Q: What is the target, and how does the starting design sit on it?

A: The target is a putative pyridoxamine 5'-phosphate oxidase domain protein from Desulfomicrobiaceae.

Target sequence: MSDFVDTDVRTRALALMGAERSAVLALCHEGRPRCFQMAVALEAEGRRVYLATSQDSSKYSMLLACPWVCLFFSTARNRDSDPQHAATLEVQGVIEPVAGAHKLQARQLLVARHGALEQFLCNPGTRILAVRMTRLVLTERFQQVAVLDVDS

Starting binder, 65 residues: SKLFDEVIKVFDEAYAIADKEDKATADDIYEVLQKALKSGKDPRRAMENALAFFEVILKDLKESQ

Structure prediction before any mutation:
Amino acid sequence: MSDFVDTDVRTRALALMGAERSAVLALCHEGRPRCFQMAVALEAEGRRVYLATSQDSSKYSMLLACPWVCLFFSTARNRDSDPQHAATLEVQGVIEPVAGAHKLQARQLLVARHGALEQFLCNPGTRILAVRMTRLVLTERFQQVAVLDVDS
Amino acid sequence: SKLFDEVIKVFDEAYAIADKEDKATADDIYEVLQKALKSGKDPRRAMENALAFFEVILKDLKESQ
């Protein structure tokens, strides 16, 4: 990669998030990492990534104690060529609640992206959360790394 | 403390709107406050996290009015 343009990094990161239906959510609980495969949907404005979980006091407790999280996206598909061609994106961010009209919009985006989850997403015990992105770390074509800090 | 007073102020405002418009959200913010009040290990961090949580909810609810 010769030159790097910040608008191109954001565009490529958003495109990767738009193409990958799931991500790994990494969180910290009592000083130890935990990871979960999550169905995700990018907000239309590209500032947050939505996800849903069942109401679970332990999961809310973990996130309230440490709201800093990471979402990890990868285009790898277990191929020999992946080290040279696959891209990864680390989305560093903060877990936020979603309320009001934003909650309805998030549910619609999640259902549109994950039609098989419609029943789950409509359950009264299902909670929709957002990851507000603070930093994007894009790695492409064998360790070509780009970093973008996301304002506010 | 000032932090606690601010937490209660933002909670009261968010809860008043949510209780009328979205009971599930109201229940969630009530539970978040109760858990933050019970935090023995790092009470200041628990209150700071609760405040941030309530501020996002309040902003979303106001934008929906």

Every structure here is a computer prediction, and each effect is worked out by comparing how a structure prediction model judges the interfaces; nothing is measured in the laboratory.

The binder is a bundle of three helices, and its second and third helices face the target. On helix 2, Asp22 and Asp28 form salt bridges with the target's Lys103 and Arg127, while Val32 rests on the target's Leu64. On helix 3, Phe53, Val56, Ile57 and Leu61 line a greasy strip against the target's Leu64, Pro97 and Ala99. Near the end of that helix, Asp60, Glu63 and Ser64 hydrogen-bond around the target's Ala99 to His102. This design is the first current lead.

Trial 1: Val32, Glu63 and Ser64

Q: Val32 touches the target's Leu64, Glu63 hydrogen-bonds to His102, and Ser64 hydrogen-bonds to the backbone of Ala101. After p.Val32Leu + p.Glu63Pro + p.Ser64Asp, does the binder bind the target more or less avidly?

A: Less avidly, the prediction says, so the current lead stays. Leu32 adds contact with Tyr60, but Pro63 and Asp64 hold nothing steadily. A likely reason is the lost polar contacts at the end of helix 3; proline's side chain cannot hydrogen-bond at all.

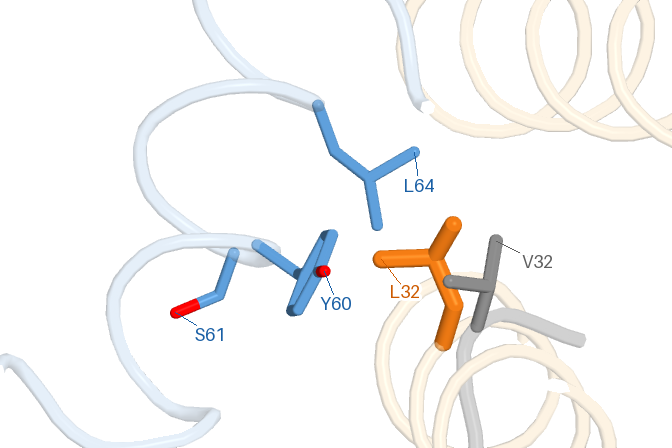
p.Val32Leu in close-up, with the old side chain gray, the new one orange and the target's Tyr60, Ser61 and Leu64 blue. Throughout, dashed lines are the polar contacts of just the one model drawn; some don't hold up in repeat predictions, and the text doesn't count them.

Trial 2: Ala24, Asp28 and Val56

Q: Ala24 has no steady target contact, Asp28 pairs with Arg127, and Val56 lies on Glu96 and Pro97. Is the p.Ala24Tyr + p.Asp28Tyr + p.Val56Tyr variant predicted to strengthen or weaken binding to the target?

A: Neither; predicted binding stays about the same, and the current lead is kept. The binder adopts a different pose. Tyr24 meets Gly100 and Lys103, Tyr28 meets Tyr60, Leu64, Pro97 and Leu129, and Tyr56 hydrogen-bonds to Glu96. The new aromatic contacts perhaps offset the lost Arg127 salt bridge.

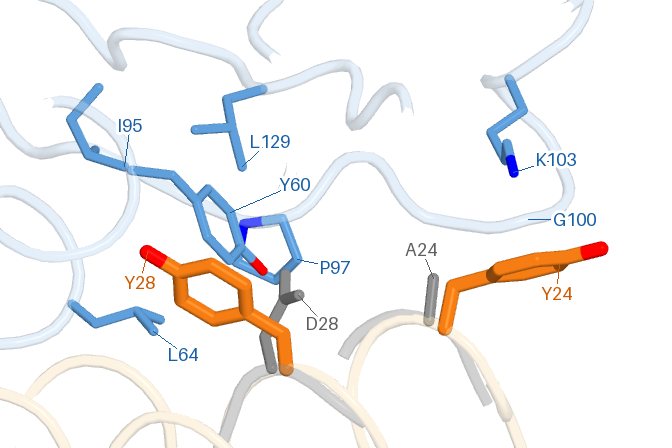
p.Asp28Tyr and p.Ala24Tyr, with the old binder laid onto the new pose, near the target's Tyr60, Leu64, Pro97, Gly100 and Lys103.

Trial 3: Phe53, Asp60 and Ser64

Q: Phe53 covers Leu64 and Pro97, Asp60 hydrogen-bonds to the backbone of Ala99 and touches His102, and Ser64 bonds to the backbone of Ala101. How does p.Phe53Tyr + p.Asp60Glu + p.Ser64Ala rate as a modification to the binder's binding?

A: Very harmful, most likely; the current lead stands. Tyr53 keeps its neighbors, and Glu60 even gains a salt bridge with the target's Arg48. Ala64 cannot make the serine's hydrogen bond, which may contribute, but the contacts do not explain so large a predicted drop.

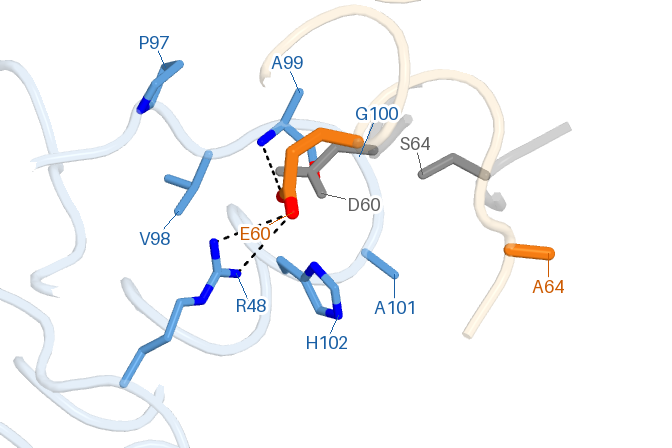
p.Asp60Glu and p.Ser64Ala beside the target's Arg48, Ala99, Ala101 and His102.

Trial 4: Phe53, Ile57 and Leu61

Q: These three helix 3 residues form the greasy strip: Phe53 on Leu64 and Pro97, Ile57 on Pro97, Leu61 on Ala99. Is the p.Phe53Tyr + p.Ile57Thr + p.Leu61Val variant a weaker or stronger partner for the target?

A: Much weaker, it appears from the prediction, and the current lead remains. The model settles on no reliable placement, so no new contacts can be read. All three changes make the strip more polar or smaller, a plausible cause, though their shares cannot be separated.

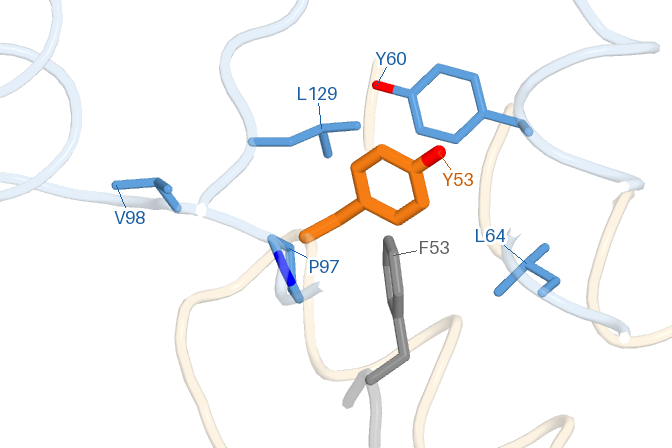
p.Phe53Tyr, with the variant laid onto the earlier design's pose, near the target's Tyr60, Leu64, Pro97 and Leu129.

Trial 5: Asp28, Phe53 and Asp60

Q: Asp28 pairs with Arg127, Phe53 covers Leu64 and Pro97, and Asp60 bonds to the backbone of Ala99. If p.Asp28Ala + p.Phe53Ala + p.Asp60Met were adopted, would it be worth keeping for binding purposes?

A: No, predicted binding declines sharply with it, and the current lead is unchanged. Again the binder has no dependable position. The set removes two acidic groups and a large aromatic one, so lost charge and lost bulk are both likely contributors.

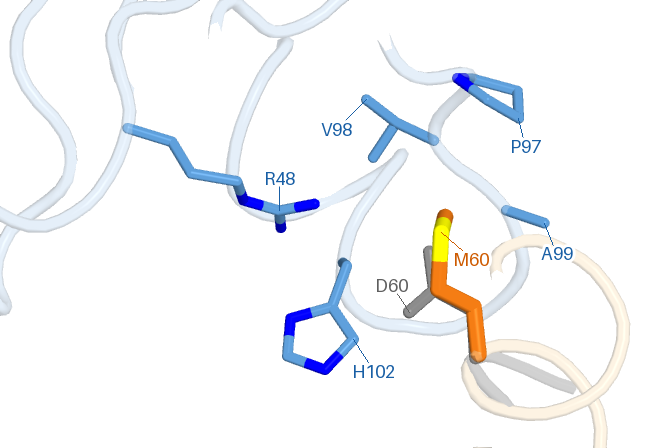
p.Asp60Met, with the variant laid onto the earlier design's pose, near the target's Arg48, Pro97, Ala99 and His102.

Trial 6: Ile57, Leu61 and Ser64

Q: Ile57 sits on Pro97, Leu61 on Ala99, and Ser64 on Gly100 with a hydrogen bond to the backbone of Ala101. Is it correct to say that the p.Ile57Glu + p.Leu61Ala + p.Ser64Thr variant outperforms the current lead in binding the target?

A: Incorrect; it is predicted to underperform, and the lead holds. The pose shifts. Glu57 still touches Pro97, Ala61 reaches nothing steadily, and Thr64 only grazes Gly100 and Ala101. A smaller, more polar strip is the likely weakness.

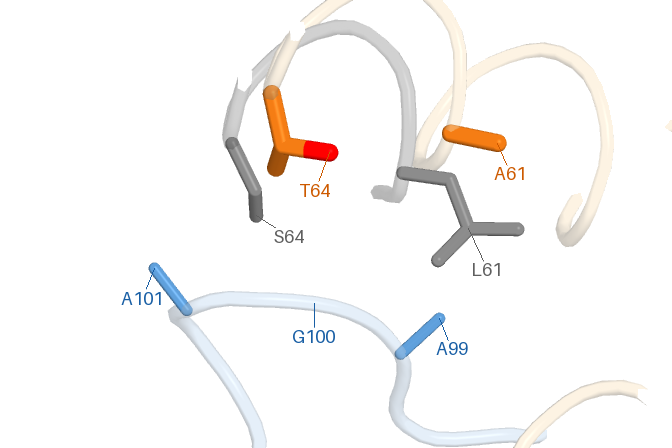
p.Ser64Thr and p.Leu61Ala beside the target's Ala99, Gly100 and Ala101.

Trial 7: Glu31, Phe53 and Glu63

Q: Glu31 has no steady target contact, Phe53 covers Leu64 and Pro97, and Glu63 hydrogen-bonds to His102. After p.Glu31Lys + p.Phe53Tyr + p.Glu63Lys, does the binder bind the target more or less avidly?

A: Far less avidly, by prediction, so the lead is not replaced. No trustworthy pose emerges. The two lysines swap negative charge for positive near a site that includes the target's Lys103 and Arg127, so repulsion is a reasonable suspect.

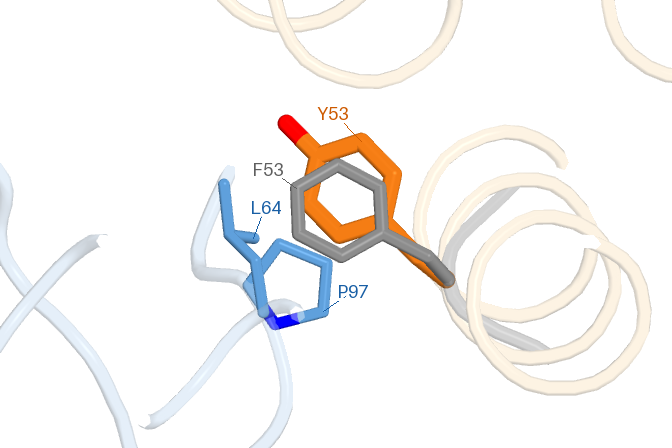
p.Phe53Tyr beside the target's Leu64 and Pro97.

Trial 8: Ala24, Lys35 and Phe53

Q: Ala24 makes no steady contact, Lys35 hydrogen-bonds to the target's Ser61, and Phe53 covers Leu64 and Pro97. Is the p.Ala24Thr + p.Lys35Phe + p.Phe53Leu variant predicted to strengthen or weaken binding to the target?

A: Predicted to weaken it greatly; the lead carries on. The model cannot place this variant with assurance. Phe35 has no group to hydrogen-bond with Ser61, which may matter, but nothing here isolates it.

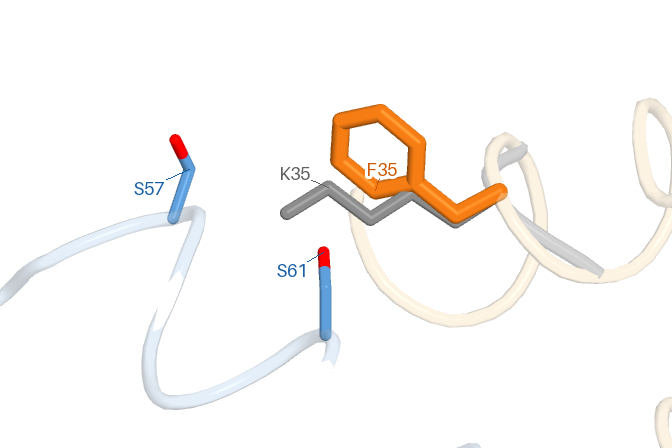
p.Lys35Phe, with the variant laid onto the earlier design's pose, near the target's Ser57 and Ser61.

Trial 9: Glu13, Glu31 and Phe53

Q: Glu13, on helix 1, and Glu31, on helix 2, have no steady target contact; Phe53 covers Leu64 and Pro97. How does p.Glu13Gln + p.Glu31Asp + p.Phe53Leu rate as a modification to the binder's binding?

A: Very harmful, most likely, and the lead is retained. The pose is again unreliable. Suspicion falls on position 53, where leucine lacks phenylalanine's aromatic ring, but the changes are never tested apart.

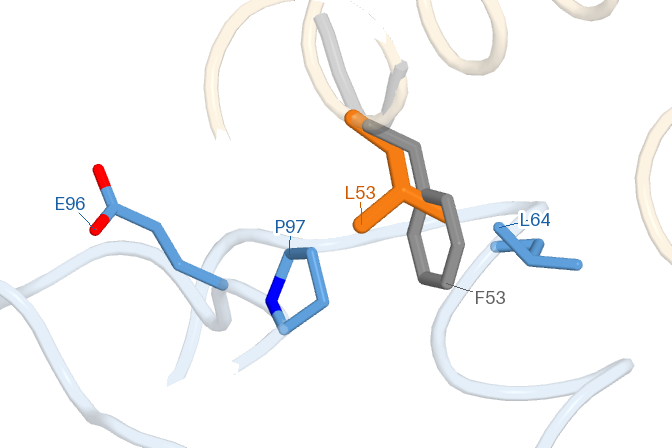
p.Phe53Leu, with the variant laid onto the earlier design's pose, near the target's Leu64, Glu96 and Pro97.

Trial 10: Phe53, Asp60 and Leu61

Q: Phe53 covers Leu64 and Pro97, Asp60 bonds to the backbone of Ala99, and Leu61 rests on Ala99. Is the p.Phe53Leu + p.Asp60Gln + p.Leu61Val variant a weaker or stronger partner for the target?

A: Much weaker, as predicted, leaving the lead in place. No firm pose results. Two greasy side chains shrink together, which may loosen the strip; the part played by Gln60 is unclear.

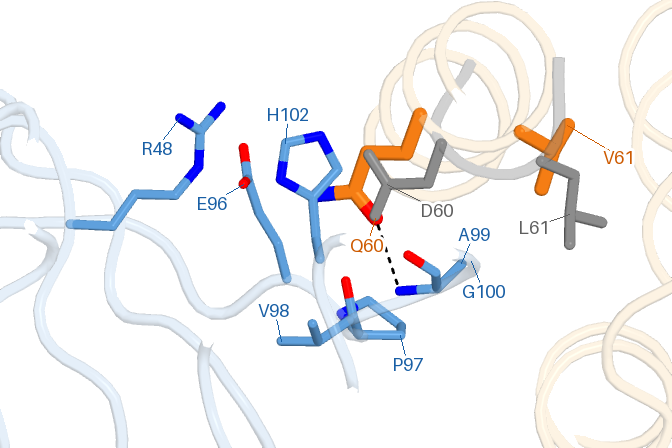
p.Asp60Gln and p.Leu61Val beside the target's Arg48, Pro97, Ala99 and His102.

Trial 11: Glu21, Asp28 and Asp60

Q: Glu21 has no steady contact, Asp28 pairs with Arg127, and Asp60 bonds to the backbone of Ala99 and touches His102. If p.Glu21Gln + p.Asp28Glu + p.Asp60Gln were adopted, would it be worth keeping for binding purposes?

A: Yes, predicted binding improves greatly with it, and this variant becomes the current lead. Glu28 now hydrogen-bonds to Tyr60 while still touching Arg127, and Gln60 bonds to the backbones of Pro97 and Ala99. Longer polar side chains probably reach more partners, though the credit cannot be divided.

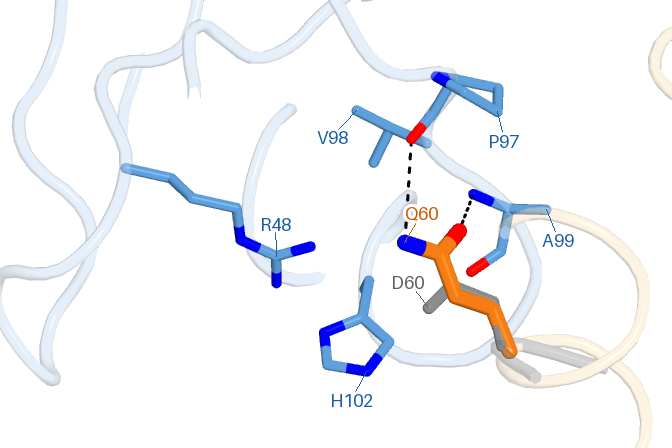
p.Asp60Gln beside the target's Arg48, Pro97, Ala99 and His102.

Trial 12: Phe11, Ala36 and Phe53

Q: Phe11, on helix 1, and Ala36, on helix 2, make no steady contact; Phe53 covers Leu64 and Pro97. Is it correct to say that the p.Phe11Lys + p.Ala36Gln + p.Phe53Leu variant outperforms the current lead in binding the target?

A: Correct; it is predicted to outperform it, and it takes over as the current lead. The pose shifts. Gln36 hydrogen-bonds to the backbone of Ala65, Leu53 keeps both its neighbors, and the binder's Asp19 gains a salt bridge with Lys103. These new polar contacts are the likely help.

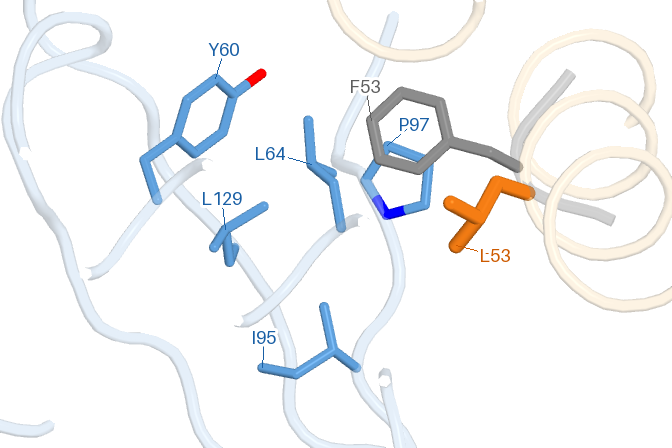
p.Phe53Leu beside the target's Tyr60, Leu64, Ile95, Pro97 and Leu129.

Trial 13: Gln60, Leu61 and Glu63

Q: Gln60 bonds to the backbone of Ala99 and touches His102, Leu61 rests on Ala99, and Glu63 hydrogen-bonds to His102. After p.Gln60His + p.Leu61Val + p.Glu63Asp, does the binder bind the target more or less avidly?

A: Apparently neither; predicted binding looks unchanged, so the current lead stays. His60 and Asp63 repeat the old contacts, while Val61 only brushes Ala99 and Gly100. Similar polar chemistry at 60 and 63 probably explains the match.

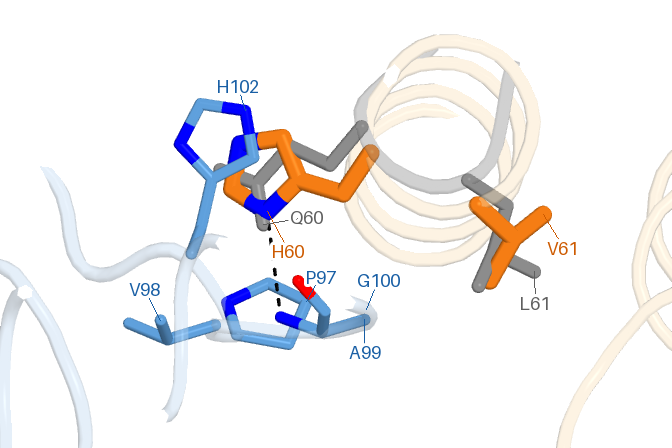
p.Gln60His and p.Leu61Val beside the target's Pro97, Ala99, Gly100 and His102.

Trial 14: Gln21, Asp22 and Gln60

Q: Gln21 touches Lys103, Asp22 has a salt bridge with Lys103 and a hydrogen bond to the backbone of Gly100, and Gln60 bonds to the backbone of Ala99. Is the p.Gln21Asp + p.Asp22Gln + p.Gln60Thr variant predicted to strengthen or weaken binding to the target?

A: Predicted to weaken it greatly; the lead is kept. Asp21 picks up a salt bridge with Lys103, but Gln22 keeps only Ala99, and the shorter Thr60 hardly meets Ala99 and His102. Moving the charge by one position apparently does not make up for these losses.

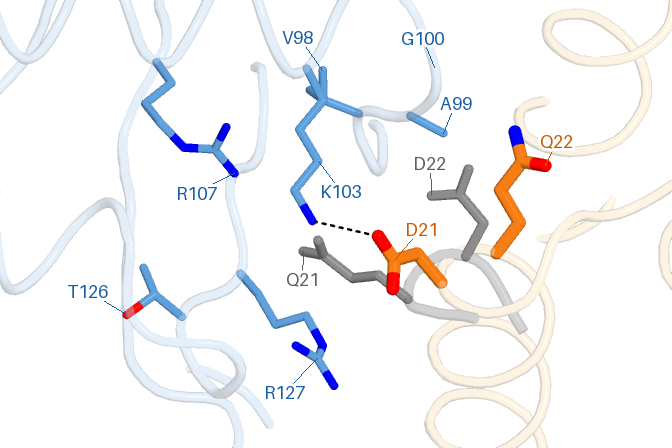
p.Asp22Gln and p.Gln21Asp beside the target's Ala99, Gly100, Lys103 and Arg127.

Trial 15: Asp19, Gln36 and Val56

Q: Asp19, in the loop before helix 2, pairs with Lys103; Gln36 bonds to the backbone of Ala65; Val56 lies on Glu96 and Pro97. How does p.Asp19Gln + p.Gln36Ile + p.Val56Met rate as a modification to the binder's binding?

A: Very harmful, most likely, and the lead persists. The pose shifts. Met56 keeps its contacts, but Gln19 holds nothing steadily and Ile36 only skims Leu64. The lost charge at 19 and lost polarity at 36 are the likelier causes.

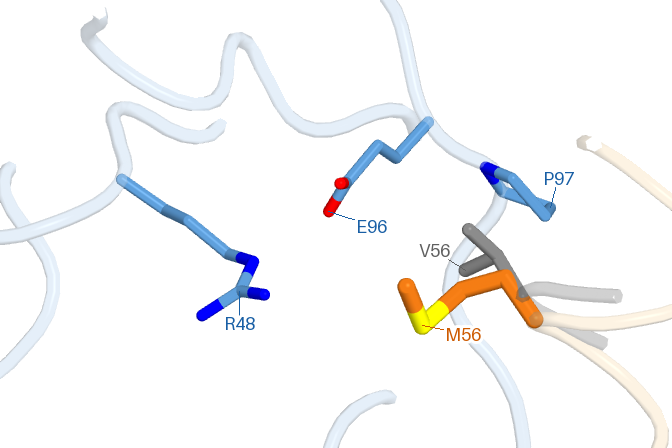
p.Val56Met beside the target's Arg48, Glu96 and Pro97.

Trial 16: Glu28, Val56 and Gln60

Q: Glu28 hydrogen-bonds to Tyr60 and pairs with Arg127, Val56 lies on Glu96 and Pro97, and Gln60 bonds to the backbone of Ala99. Is the p.Glu28Trp + p.Val56Tyr + p.Gln60Ser variant a weaker or stronger partner for the target?

A: Much weaker, it appears from the prediction, so the lead is not displaced. Tyr56 gains a hydrogen bond to Glu96, but Trp28 keeps only Tyr60 and Ser60 only Ala99. Tryptophan carries no charge to pair with Arg127, a probable part of the loss.

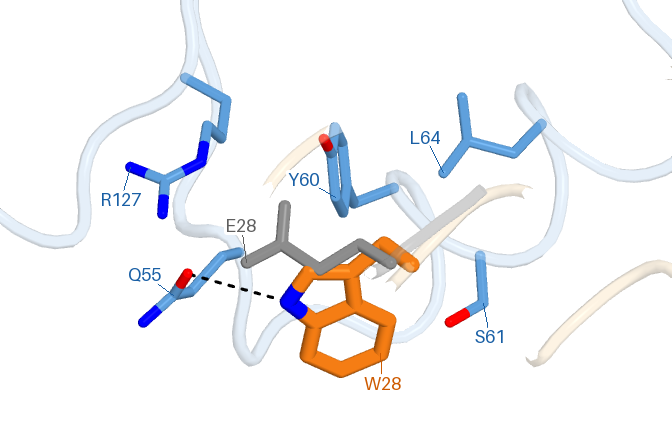
p.Glu28Trp beside the target's Gln55, Tyr60, Leu64 and Arg127.

The final design

Q: Which design ends as the overall best?

A: The variant from trial 12, predicted to bind far better than the starting design. It carries p.Phe11Lys + p.Glu21Gln + p.Asp28Glu + p.Ala36Gln + p.Phe53Leu + p.Asp60Gln.

Final binder sequence: SKLFDEVIKVKDEAYAIADKQDKATADEIYEVLQKQLKSGKDPRRAMENALALFEVILKQLKESQ

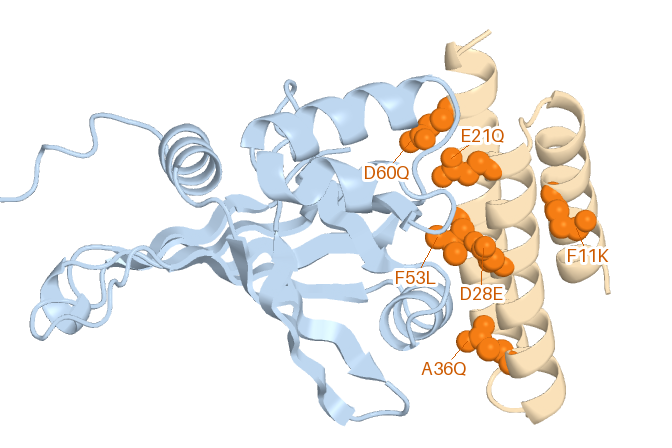
The whole final complex, with the target pale blue, the binder pale orange and the side chains that differ from the start shown as orange spheres.

What this target wants from a binder

Q: What do the predictions favor?

A: They favor acidic side chains facing the target's basic residues: Asp19 and Asp22 toward Lys103, and Glu28 toward Arg127 and Tyr60. Alanine or tryptophan at 28 appears only in sets that fare far worse.

Along helix 3, they favor a greasy strip at 53, 56, 57 and 61 against Leu64, Pro97 and Ala99. Position 53 depends on context: leucine fails in sets built on the starting design yet belongs to the final one, while tyrosine appears only in losing sets. Val56 is best left alone, since larger replacements keep their contacts without any predicted gain. Threonine or glutamate at 57 and alanine at 61 are poor bets; valine at 61 is tolerated once.

Position 60 seems to want a polar side chain long enough to reach the Ala99 backbone and His102. Glutamine and histidine both serve in the later designs, whereas serine, threonine and methionine come only with large losses. An acid at 63 suits His102, Ser64 outlasts every replacement tried, and Gln36 suits the Ala65 backbone.

Because changes always come in threes, these are leanings rather than proofs.